The surface this antibody Fv covers is a patch of helices, strands and loops, with acidic, basic and nonpolar side chains, on an O-acyltransferase WSD1-like N-terminal domain-containing protein from Actinomycetota.

Target: MPAERLTALDASFLYLEKPGVHMHVAGLSIFGPREDGTHLTYDDVERVVEARLRLAPRLRRKLLAVPGNISRPVWVDDDRFDLDFHLRRASVPSPGGRFELERAAGRVLSRPLDRTKPLWELYVFEDLAEDRTAVLLKLHHAMADGIGG

Starting Fv: VH: DVQLQESGPSLVKPSQTLSLTCSVTGDSIADNQNSWIRKFPGNRLEYMGYVDEDGLLNYNPSLKSRISITRDTSKNQYYLDLNSVTTEDTATYYCANLQKDYWGQGTLVTVSA VL: DIVLTQSPATLSVTPGNSVSLSCRASQSVIDYLHWYQQKSHESPRLLIKAASTLMSGIPSRFSGSGSGTDFTLSINSVETEDFGMYFCQQDRKTPYTFGGGTKLEIK

In silico complex, binder last:
Amino acid sequence: MPAERLTALDASFLYLEKPGVHMHVAGLSIFGPREDGTHLTYDDVERVVEARLRLAPRLRRKLLAVPGNISRPVWVDDDRFDLDFHLRRASVPSPGGRFELERAAGRVLSRPLDRTKPLWELYVFEDLAEDRTAVLLKLHHAMADGIGG
Amino acid sequence: DVQLQESGPSLVKPSQTLSLTCSVTGDSIADNQNSWIRKFPGNRLEYMGYVDEDGLLNYNPSLKSRISITRDTSKNQYYLDLNSVTTEDTATYYCANLQKDYWGQGTLVTVSA
Amino acid sequence: DIVLTQSPATLSVTPGNSVSLSCRASQSVIDYLHWYQQKSHESPRLLIKAASTLMSGIPSRFSGSGSGTDFTLSINSVETEDFGMYFCQQDRKTPYTFGGGTKLEIK
């Protein structure tokens, strides 16, 4: 894949990022069990994400700083892309209610994304109370603007 | 210089809970993925689970109904509870950080009546 | 779960000879396959990460190769301190898994 130059607007979001202040776009979705008693699983989410990765190759790209900072960073392919780094199976502490989920989400969102990887993480929480599943998307503004939000 | 040290009982009776502590010095558990791994007689290793830097848990599904991993970042310690043990849980238990290749010395826990 | 099958289970070798240890995965782990050594009464020690990357401080007689499902750890000119257990480990997918091990022993 040829390198793609980061736009000036996207670069400004990266420059504003500081310890304890992050330019993330986040979404938390909570799913109950289906009528047949099944529920959304990590494997279900993995299949959807794998299908969509083929349609959105930018999700496999990472930022590379230009030597000497003579221009804005560029998007390059991550030749070591690992879906299991980005799509994570996790549990929250017992009892796994709304309080525990919200605290876990807050801690995840306060940690900066790894700048050496594509700037997104997706968490699947399978062991929630009331047989629920949650999906948390953590996406840097620079990545979100590039893919149309 | 990073050290991990397991502590806890060396003998547990069947149906009881096995409880171990990992004490960490030289690195913060709040910045790391903190794992438990066990080695059975016969040299089989099993990855049990971890608690990560965000307090998130990942358990081996074979243990999910019985395992609990917790941490106390103020003491820089993390813990393993394994409920309803049987003699098949006899193993050497390690705390470890696989990403940085730090391991405790291991502690043998025997489950016997 | 991804099953890692190591062969042979036991490998007897005279010091100075070279050996190869095999690890086969039940599904592709790409290069997320790591090799550990464990000597008696010691904790495991990482030798090779990501199939072929030799860890700092590990003798150059150790090397790793392979990708996908078939991996090899090679030891050129085995020394007496190399005897012990060798495990492969994958972290491509949770639960992370270890192979059953190969015992390297003196012939």
């Amino acid at each position: 894949m040829p390198a793609e130059r980061l736009t000036a607007l996207d670069a400004s979001f990266l420059y504003l990022e500081k310890p304890g202040v992050h330019m993330h776009v986040a979404g938390l979705s909570i799913f109950g069990p289906r009528e047949d008693g099944t529920h959304l699983t990590y494997d279900d989410v993995e299949r959807v994400v794998e299908a969509r990765l083929r349609l959105a190759p930018r999700l496999r790209r990472k930022l590379l700083a230009v030597p000497g900072n003579i221009s804005r960073p560029v998007w390059v392919d991550d030749d070591r892309f690992d879906l299991d780094f980005h799509l994570r199976r996790a549990s929250v502490p017992s009892p796994g209610g709304r309080f525990e989920l919200e605290r876990a989400a807050g801690r995840v969102l306060s940690r900066p994304l790894d700048r050496t990887k594509p700037l997104w993480e997706l968490y699947v929480f399978e062991d929630l109370a009331e047989d629920r599943t949650a999906v948390l998307l953590k996406l840097h503004h620079a990545m979100a603007d590039g893919i149309g939000g | 210089d990073v050290q991990l040290q397991e502590s806890g009982p060396s003998l547990v009776k069947p149906s009881q809970t096995l409880s171990l502590t990992c004490s960490v010095t030289g690195d913060s558990i709040a910045d790391n993925q903190n794992s438990w791994i066990r080695k059975f007689p016969g040299n089989r290793l099993e990855y049990m689970g971890y608690v990560d830097e965000d307090g998130l848990l990942n358990y081996n599904p074979s243990l999910k109904s019985r395992i609990s991993i917790t941490r106390d970042t103020s003491k820089n310690q993390y813990y393993l509870d394994l409920n309803s043990v049987t003699t098949e849980d006899t193993a050497t238990y390690y705390c470890a950080n696989l990403q940085k290749d730090y391991w405790g010395q291991g502690t043998l826990v025997t489950v016997s009546a | 779960d991804i099953v890692l099958t190591q062969s042979p289970a036991t490998l007897s070798v005279t010091p100075g000879n070279s050996v190869s240890l095999s690890c086969r995965a039940s599904q592709s782990v790409i290069d997320y396959l790591h090799w550990y050594q464990q000597k008696s009464h010691e904790s495991p020690r990482l030798l090779i990460k990501a199939a072929s990357t030799l860890m700092s401080g590990i003798p150059s007689r150790f090397s790793g190769s392979g990708s996908g499902t078939d991996f090899t750890l090679s030891i050129n000119s085995v020394e007496t301190e190399d005897f012990g257990m060798y495990f492969c480990q994958q972290d491509r997918k949770t639960p992370y898994t270890f192979g059953g091990g190969t015992k390297l022993e003196i012939k």

The structures and each verdict on binding are computed, not measured. Residues are numbered sequentially along each chain. Binder residues are marked heavy or light, and the parent is the best design so far.

Problem: What does heavy L56Q, which puts an amide in place of a leucine in CDR-H2, do?

Solution: It is predicted to diminish binding and is dropped. Losing a nonpolar side chain may be the cost, but neither this design nor the parent is placed reliably on the target, so no contact can be blamed.

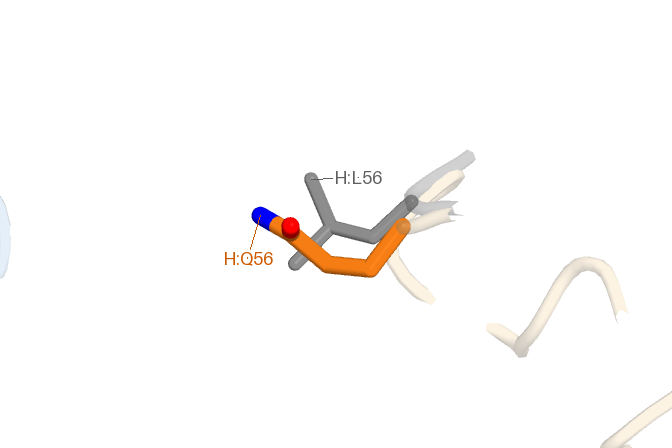
Heavy L56Q, with the old binder laid onto the new pose, shows the old side chain in gray and the new in orange; target residues, blue in close-ups, are too distant to draw. Only one of the repeated predictions is pictured each time, with dashes for its possible hydrogen bonds; the text follows the consensus of the predictions, so the two can differ.

Problem: How does light I30L/M55E fare, reshaping a side chain in CDR-L1 and adding an acid to CDR-L2?

Solution: It scores about level with the parent, which stays. Neither new residue touches the target consistently, which may be why little changes.

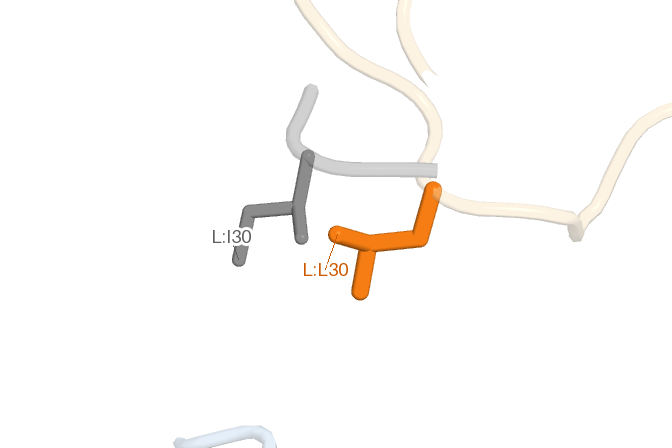
Light I30L is shown with no target residue near enough to draw.

Problem: What if light K93E reverses a charge in CDR-L3?

Solution: The modelled interaction gets weaker, so the lysine stays. An acid seems to suit this position less well, though the pose is too uncertain to identify a partner.

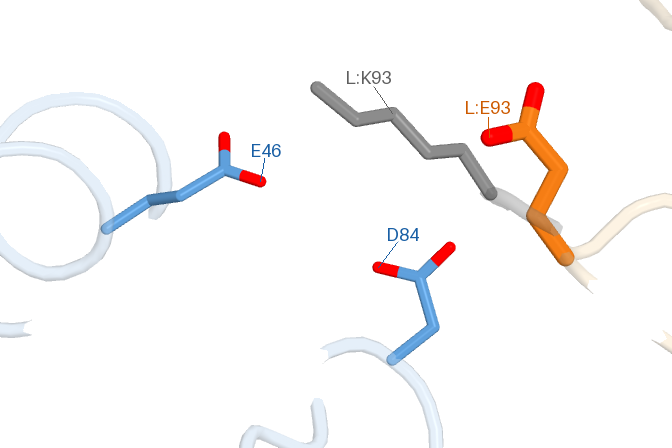
Light K93E is shown with target E46 and D84.

Problem: Heavy D54Y/N58D adds a ring to CDR-H2 and relocates a negative charge. What follows?

Solution: The design scores below the parent and is set aside. With no dependable pose, the contacts offer no explanation.

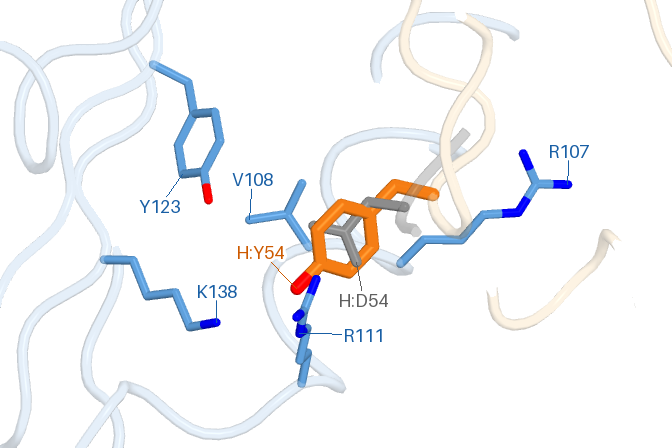
Heavy D54Y appears with target R107, V108, R111, Y123 and K138.

Problem: What comes of larger nonpolar side chains, heavy L56F in CDR-H2 and light T94L in CDR-L3?

Solution: The pair is predicted to be harmful and is not kept. Extra bulk pays only where there is room, but the uncertain model cannot show whether either side chain fits.

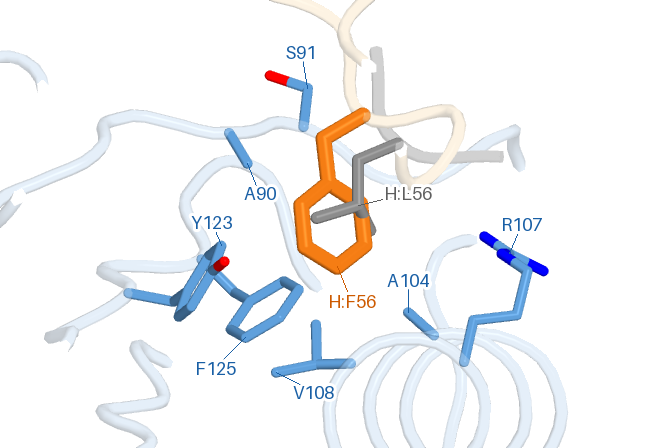
Heavy L56F appears with target A90, S91, A104, R107, V108, Y123 and F125.

Problem: How does CDR-H2 respond to heavy G55R?

Solution: The replacement is predicted to diminish binding, and glycine stays. Glycine allows backbone angles that other residues resist, so the loop may need that freedom; no trustworthy pose is available to check this.

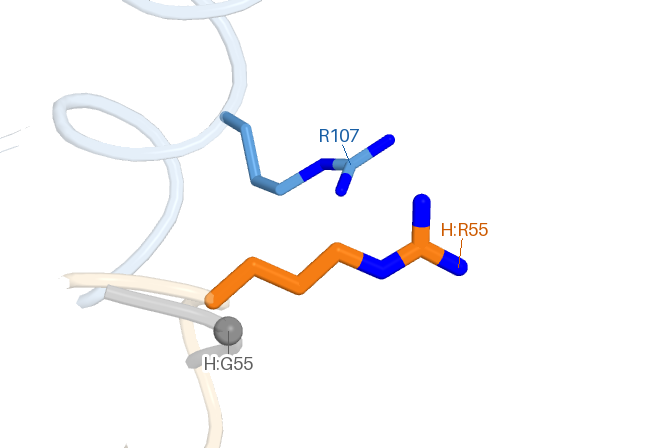
Heavy G55R is shown with target R107, the old binder laid onto the new pose.

Problem: What about small polar residues, heavy L56D in CDR-H2 and light Y32N in CDR-L1?

Solution: This design scores below the parent and is dropped. Both replacements remove nonpolar surface, but the docking remains unsettled and their effects cannot be separated.

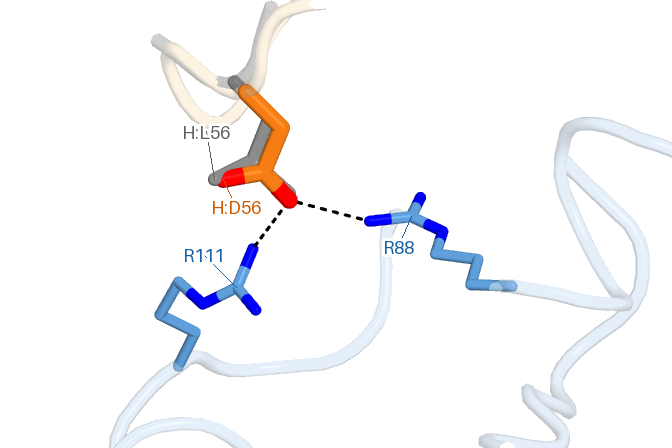
Heavy L56D is shown with target R88 and R111, the old binder laid onto the new pose.

Problem: Heavy D54L/Q99E takes an acid from CDR-H2 and gives one to CDR-H3. What is the result?

Solution: The modelled interaction gets weaker, and the parent stands. Net charge is unchanged, so its placement or side-chain shape may matter, though no reliable contacts show how.

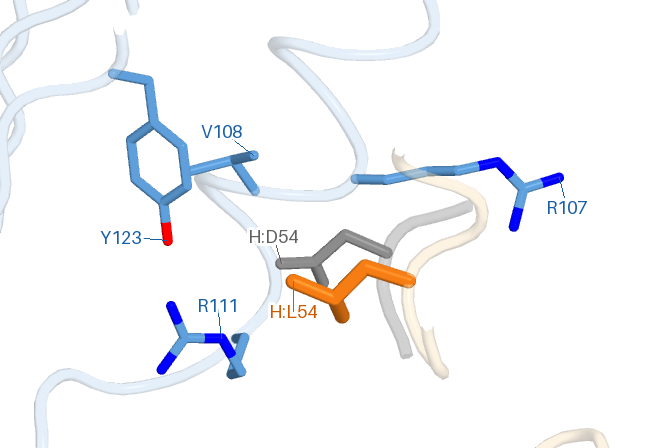
Heavy D54L appears with target R107, V108, R111 and Y123.

Problem: What does heavy E53R/N58Y, a charge reversal plus a ring in CDR-H2, bring?

Solution: It is predicted to be harmful and is discarded. Either replacement could be responsible, and the pose is again unresolved.

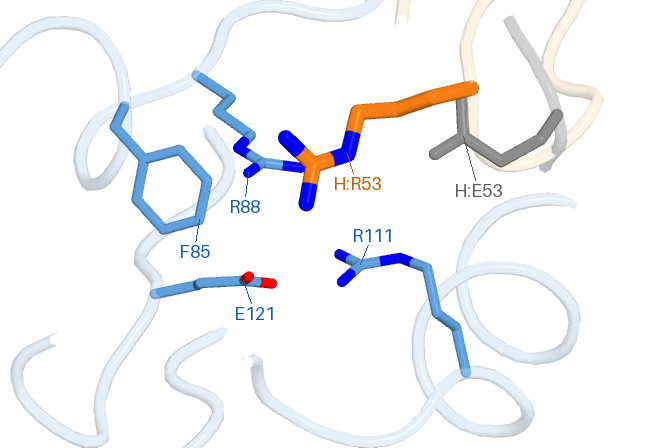
Heavy E53R appears with target F85, R88, R111 and E121.

Problem: What happens when heavy G55P stiffens CDR-H2?

Solution: The design scores below the parent and is not kept. Arginine and proline both fall short here, consistent with a need for glycine's flexibility or small size, although no firm pose supports that inference.

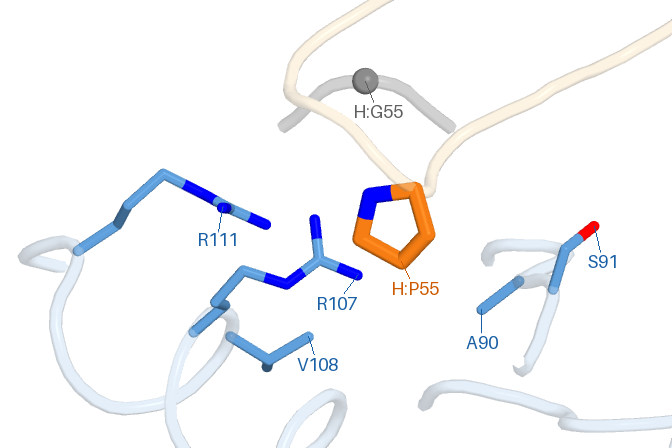
Heavy G55P is shown with target A90, S91, R107, V108 and R111, the old binder laid onto the new pose.

Problem: Heavy E53Q neutralizes a CDR-H2 side chain while preserving its size. How does it fare?

Solution: It is predicted to boost binding and becomes the parent. Where the old design had no reliable placement, heavy Q53 now rests against R111 in a target loop. That contact alone does not explain the gain, since glutamate would ordinarily suit an arginine neighbor.

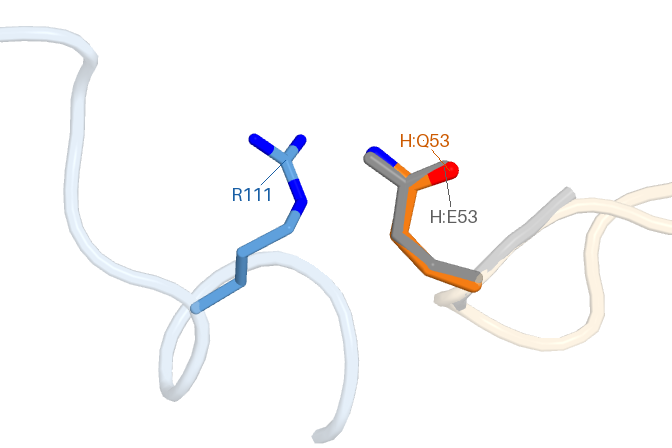
Heavy E53Q is shown with target R111.

Problem: What does light T94N/P95K, an amide and an amine side by side in CDR-L3, do?

Solution: It scores far above the parent and takes its place. Light T94 only grazed target R89, and light P95 had no lasting contact. Now light N94 hydrogen-bonds to the backbone of target D84 and R89, and both new residues lie against R89, a strand residue, although light K95 brings a like charge near it.

Elsewhere, heavy K64 meets target D127, light Y32 meets target D84, and light R92 forms a salt bridge with target E46, while heavy N58 loses its hydrogen bond to the target R89 backbone. Removing proline may let the loop settle while asparagine anchors it, but neither replacement can be credited alone.

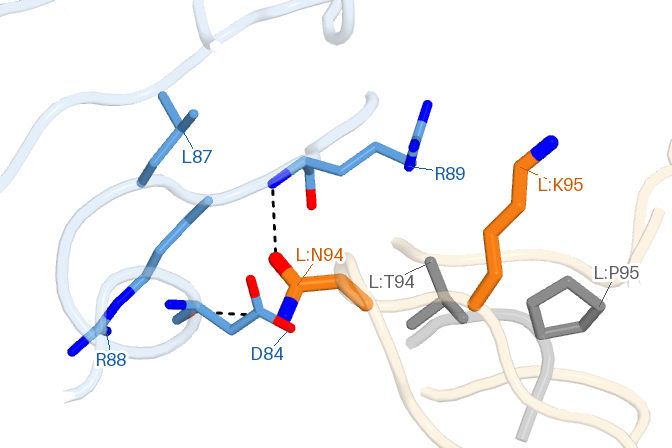
Light T94N/P95K appears with target D84, L87, R88 and R89.

Problem: Light Y32K/R92H adds a positive charge to CDR-L1 and trades one for histidine in CDR-L3. What is the effect?

Solution: The modelled interaction gets stronger, and this becomes the parent. Light Y32 touched target D82 and D84 and hydrogen-bonded to D82; light K32 forms salt bridges with both. Light H92 exchanges the arginine's salt bridge to target E46 for a hydrogen bond to target D84. Light K93 loses its salt bridge to target D43, and light N94 its packing against target R89. Pairing lysine with neighboring acids plausibly outweighs these losses, though the replacements are tested only together.

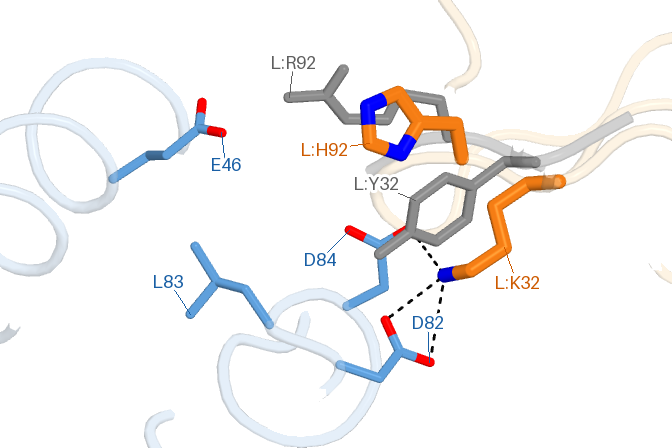
Light Y32K/R92H appears with target E46, D82, L83 and D84.

Problem: What follows from heavy L57N in CDR-H2 together with light K93D in CDR-L3?

Solution: The pair is predicted to diminish binding sharply, and the parent stays. Heavy N57 retains the backbone hydrogen bond with target S91 but loses leucine's packing against S91 and P93. Light K93 had a salt bridge with target E46; light D93 keeps the backbone hydrogen bonds but faces the target acids D43, E46 and D84. Heavy L56 also loses touch with target V108, Y123 and F125, although light N94 gains contacts with target L87 and R89. Repulsion would fit the earlier light K93E result, but lost packing may contribute too.

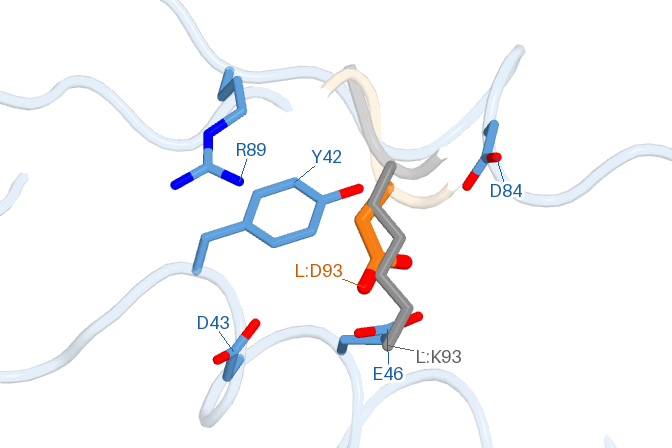
Light K93D is shown with target Y42, D43, E46, D84 and R89.

Problem: Heavy D54L/L56D makes an acid and a leucine trade places in CDR-H2. How does it fare?

Solution: It scores far below the parent and is dropped. Heavy D54 lay against target R107, V108 and R111, forming a salt bridge with R111; heavy L54 only touches R111 and hydrogen-bonds to it through its backbone. Heavy L56 nestled among target A90, A104, V108, Y123 and F125, whereas heavy D56 makes a salt bridge with target R111 and a hydrogen bond to Y123.

Heavy Q53 loses target R111, and light K32 its bridge to target D82. In return, heavy Y59 engages target S91, light K95 pairs with target E126, and heavy R71 escapes the like charge of target R107. These gains probably cannot repay emptying a hydrophobic patch, though the replacements are not separated here.

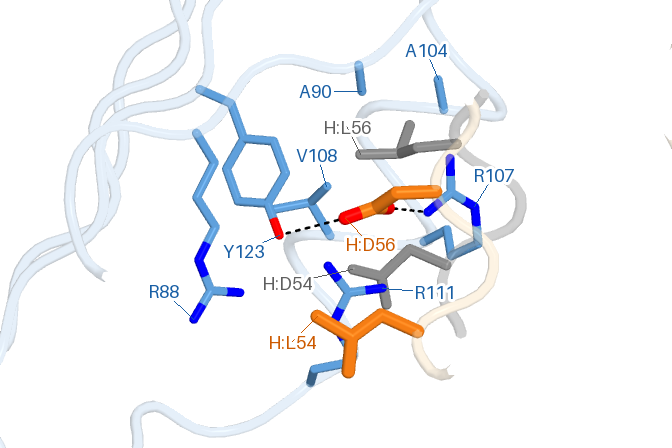
Heavy D54L/L56D appears with target R88, A90, A104, R107, V108, R111 and Y123.

The best design overall carries heavy E53Q and light Y32K/R92H/T94N/P95K. It scores far above the start, and its interface is predicted with confidence.

Final Fv: VH: DVQLQESGPSLVKPSQTLSLTCSVTGDSIADNQNSWIRKFPGNRLEYMGYVDQDGLLNYNPSLKSRISITRDTSKNQYYLDLNSVTTEDTATYYCANLQKDYWGQGTLVTVSA VL: DIVLTQSPATLSVTPGNSVSLSCRASQSVIDKLHWYQQKSHESPRLLIKAASTLMSGIPSRFSGSGSGTDFTLSINSVETEDFGMYFCQQDHKNKYTFGGGTKLEIK

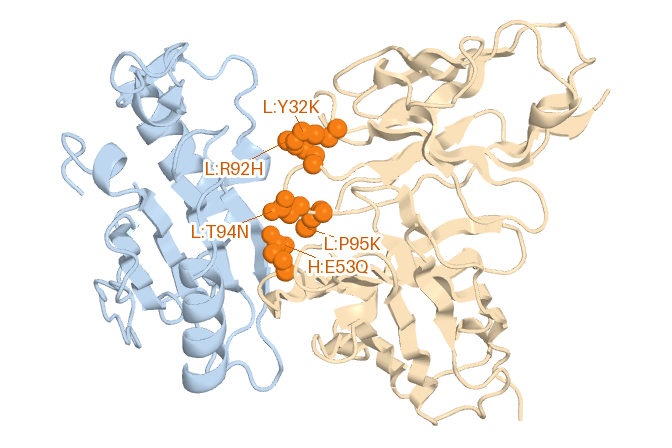
The final complex shows the target in pale blue and the binder in pale orange, with side chains that differ from the start as orange spheres.

On the heavy chain, the predictions favor leucine at 56 for the hydrophobic patch around target V108, Y123 and F125, and leucine at 57 along target S91 and P93. Neutral glutamine at heavy 53 and aspartate at heavy 54 meet target R111, glycine is preferred at heavy 55, and framework heavy K64 pairs with target D127.

On the light chain, they favor lysines at 32 and 93 facing target D82, D84 and E46, with hydrogen-bonding histidine at 92 and asparagine at 94. Light K95 is accepted alongside light N94 despite the nearby target R89.

The predictions argue against acids at light 93, polar residues at heavy 56, and arginine or proline at heavy 55. Less certainly, because the evidence comes from paired replacements, they also disfavor losing heavy D54 or L57, or enlarging heavy L56 to phenylalanine.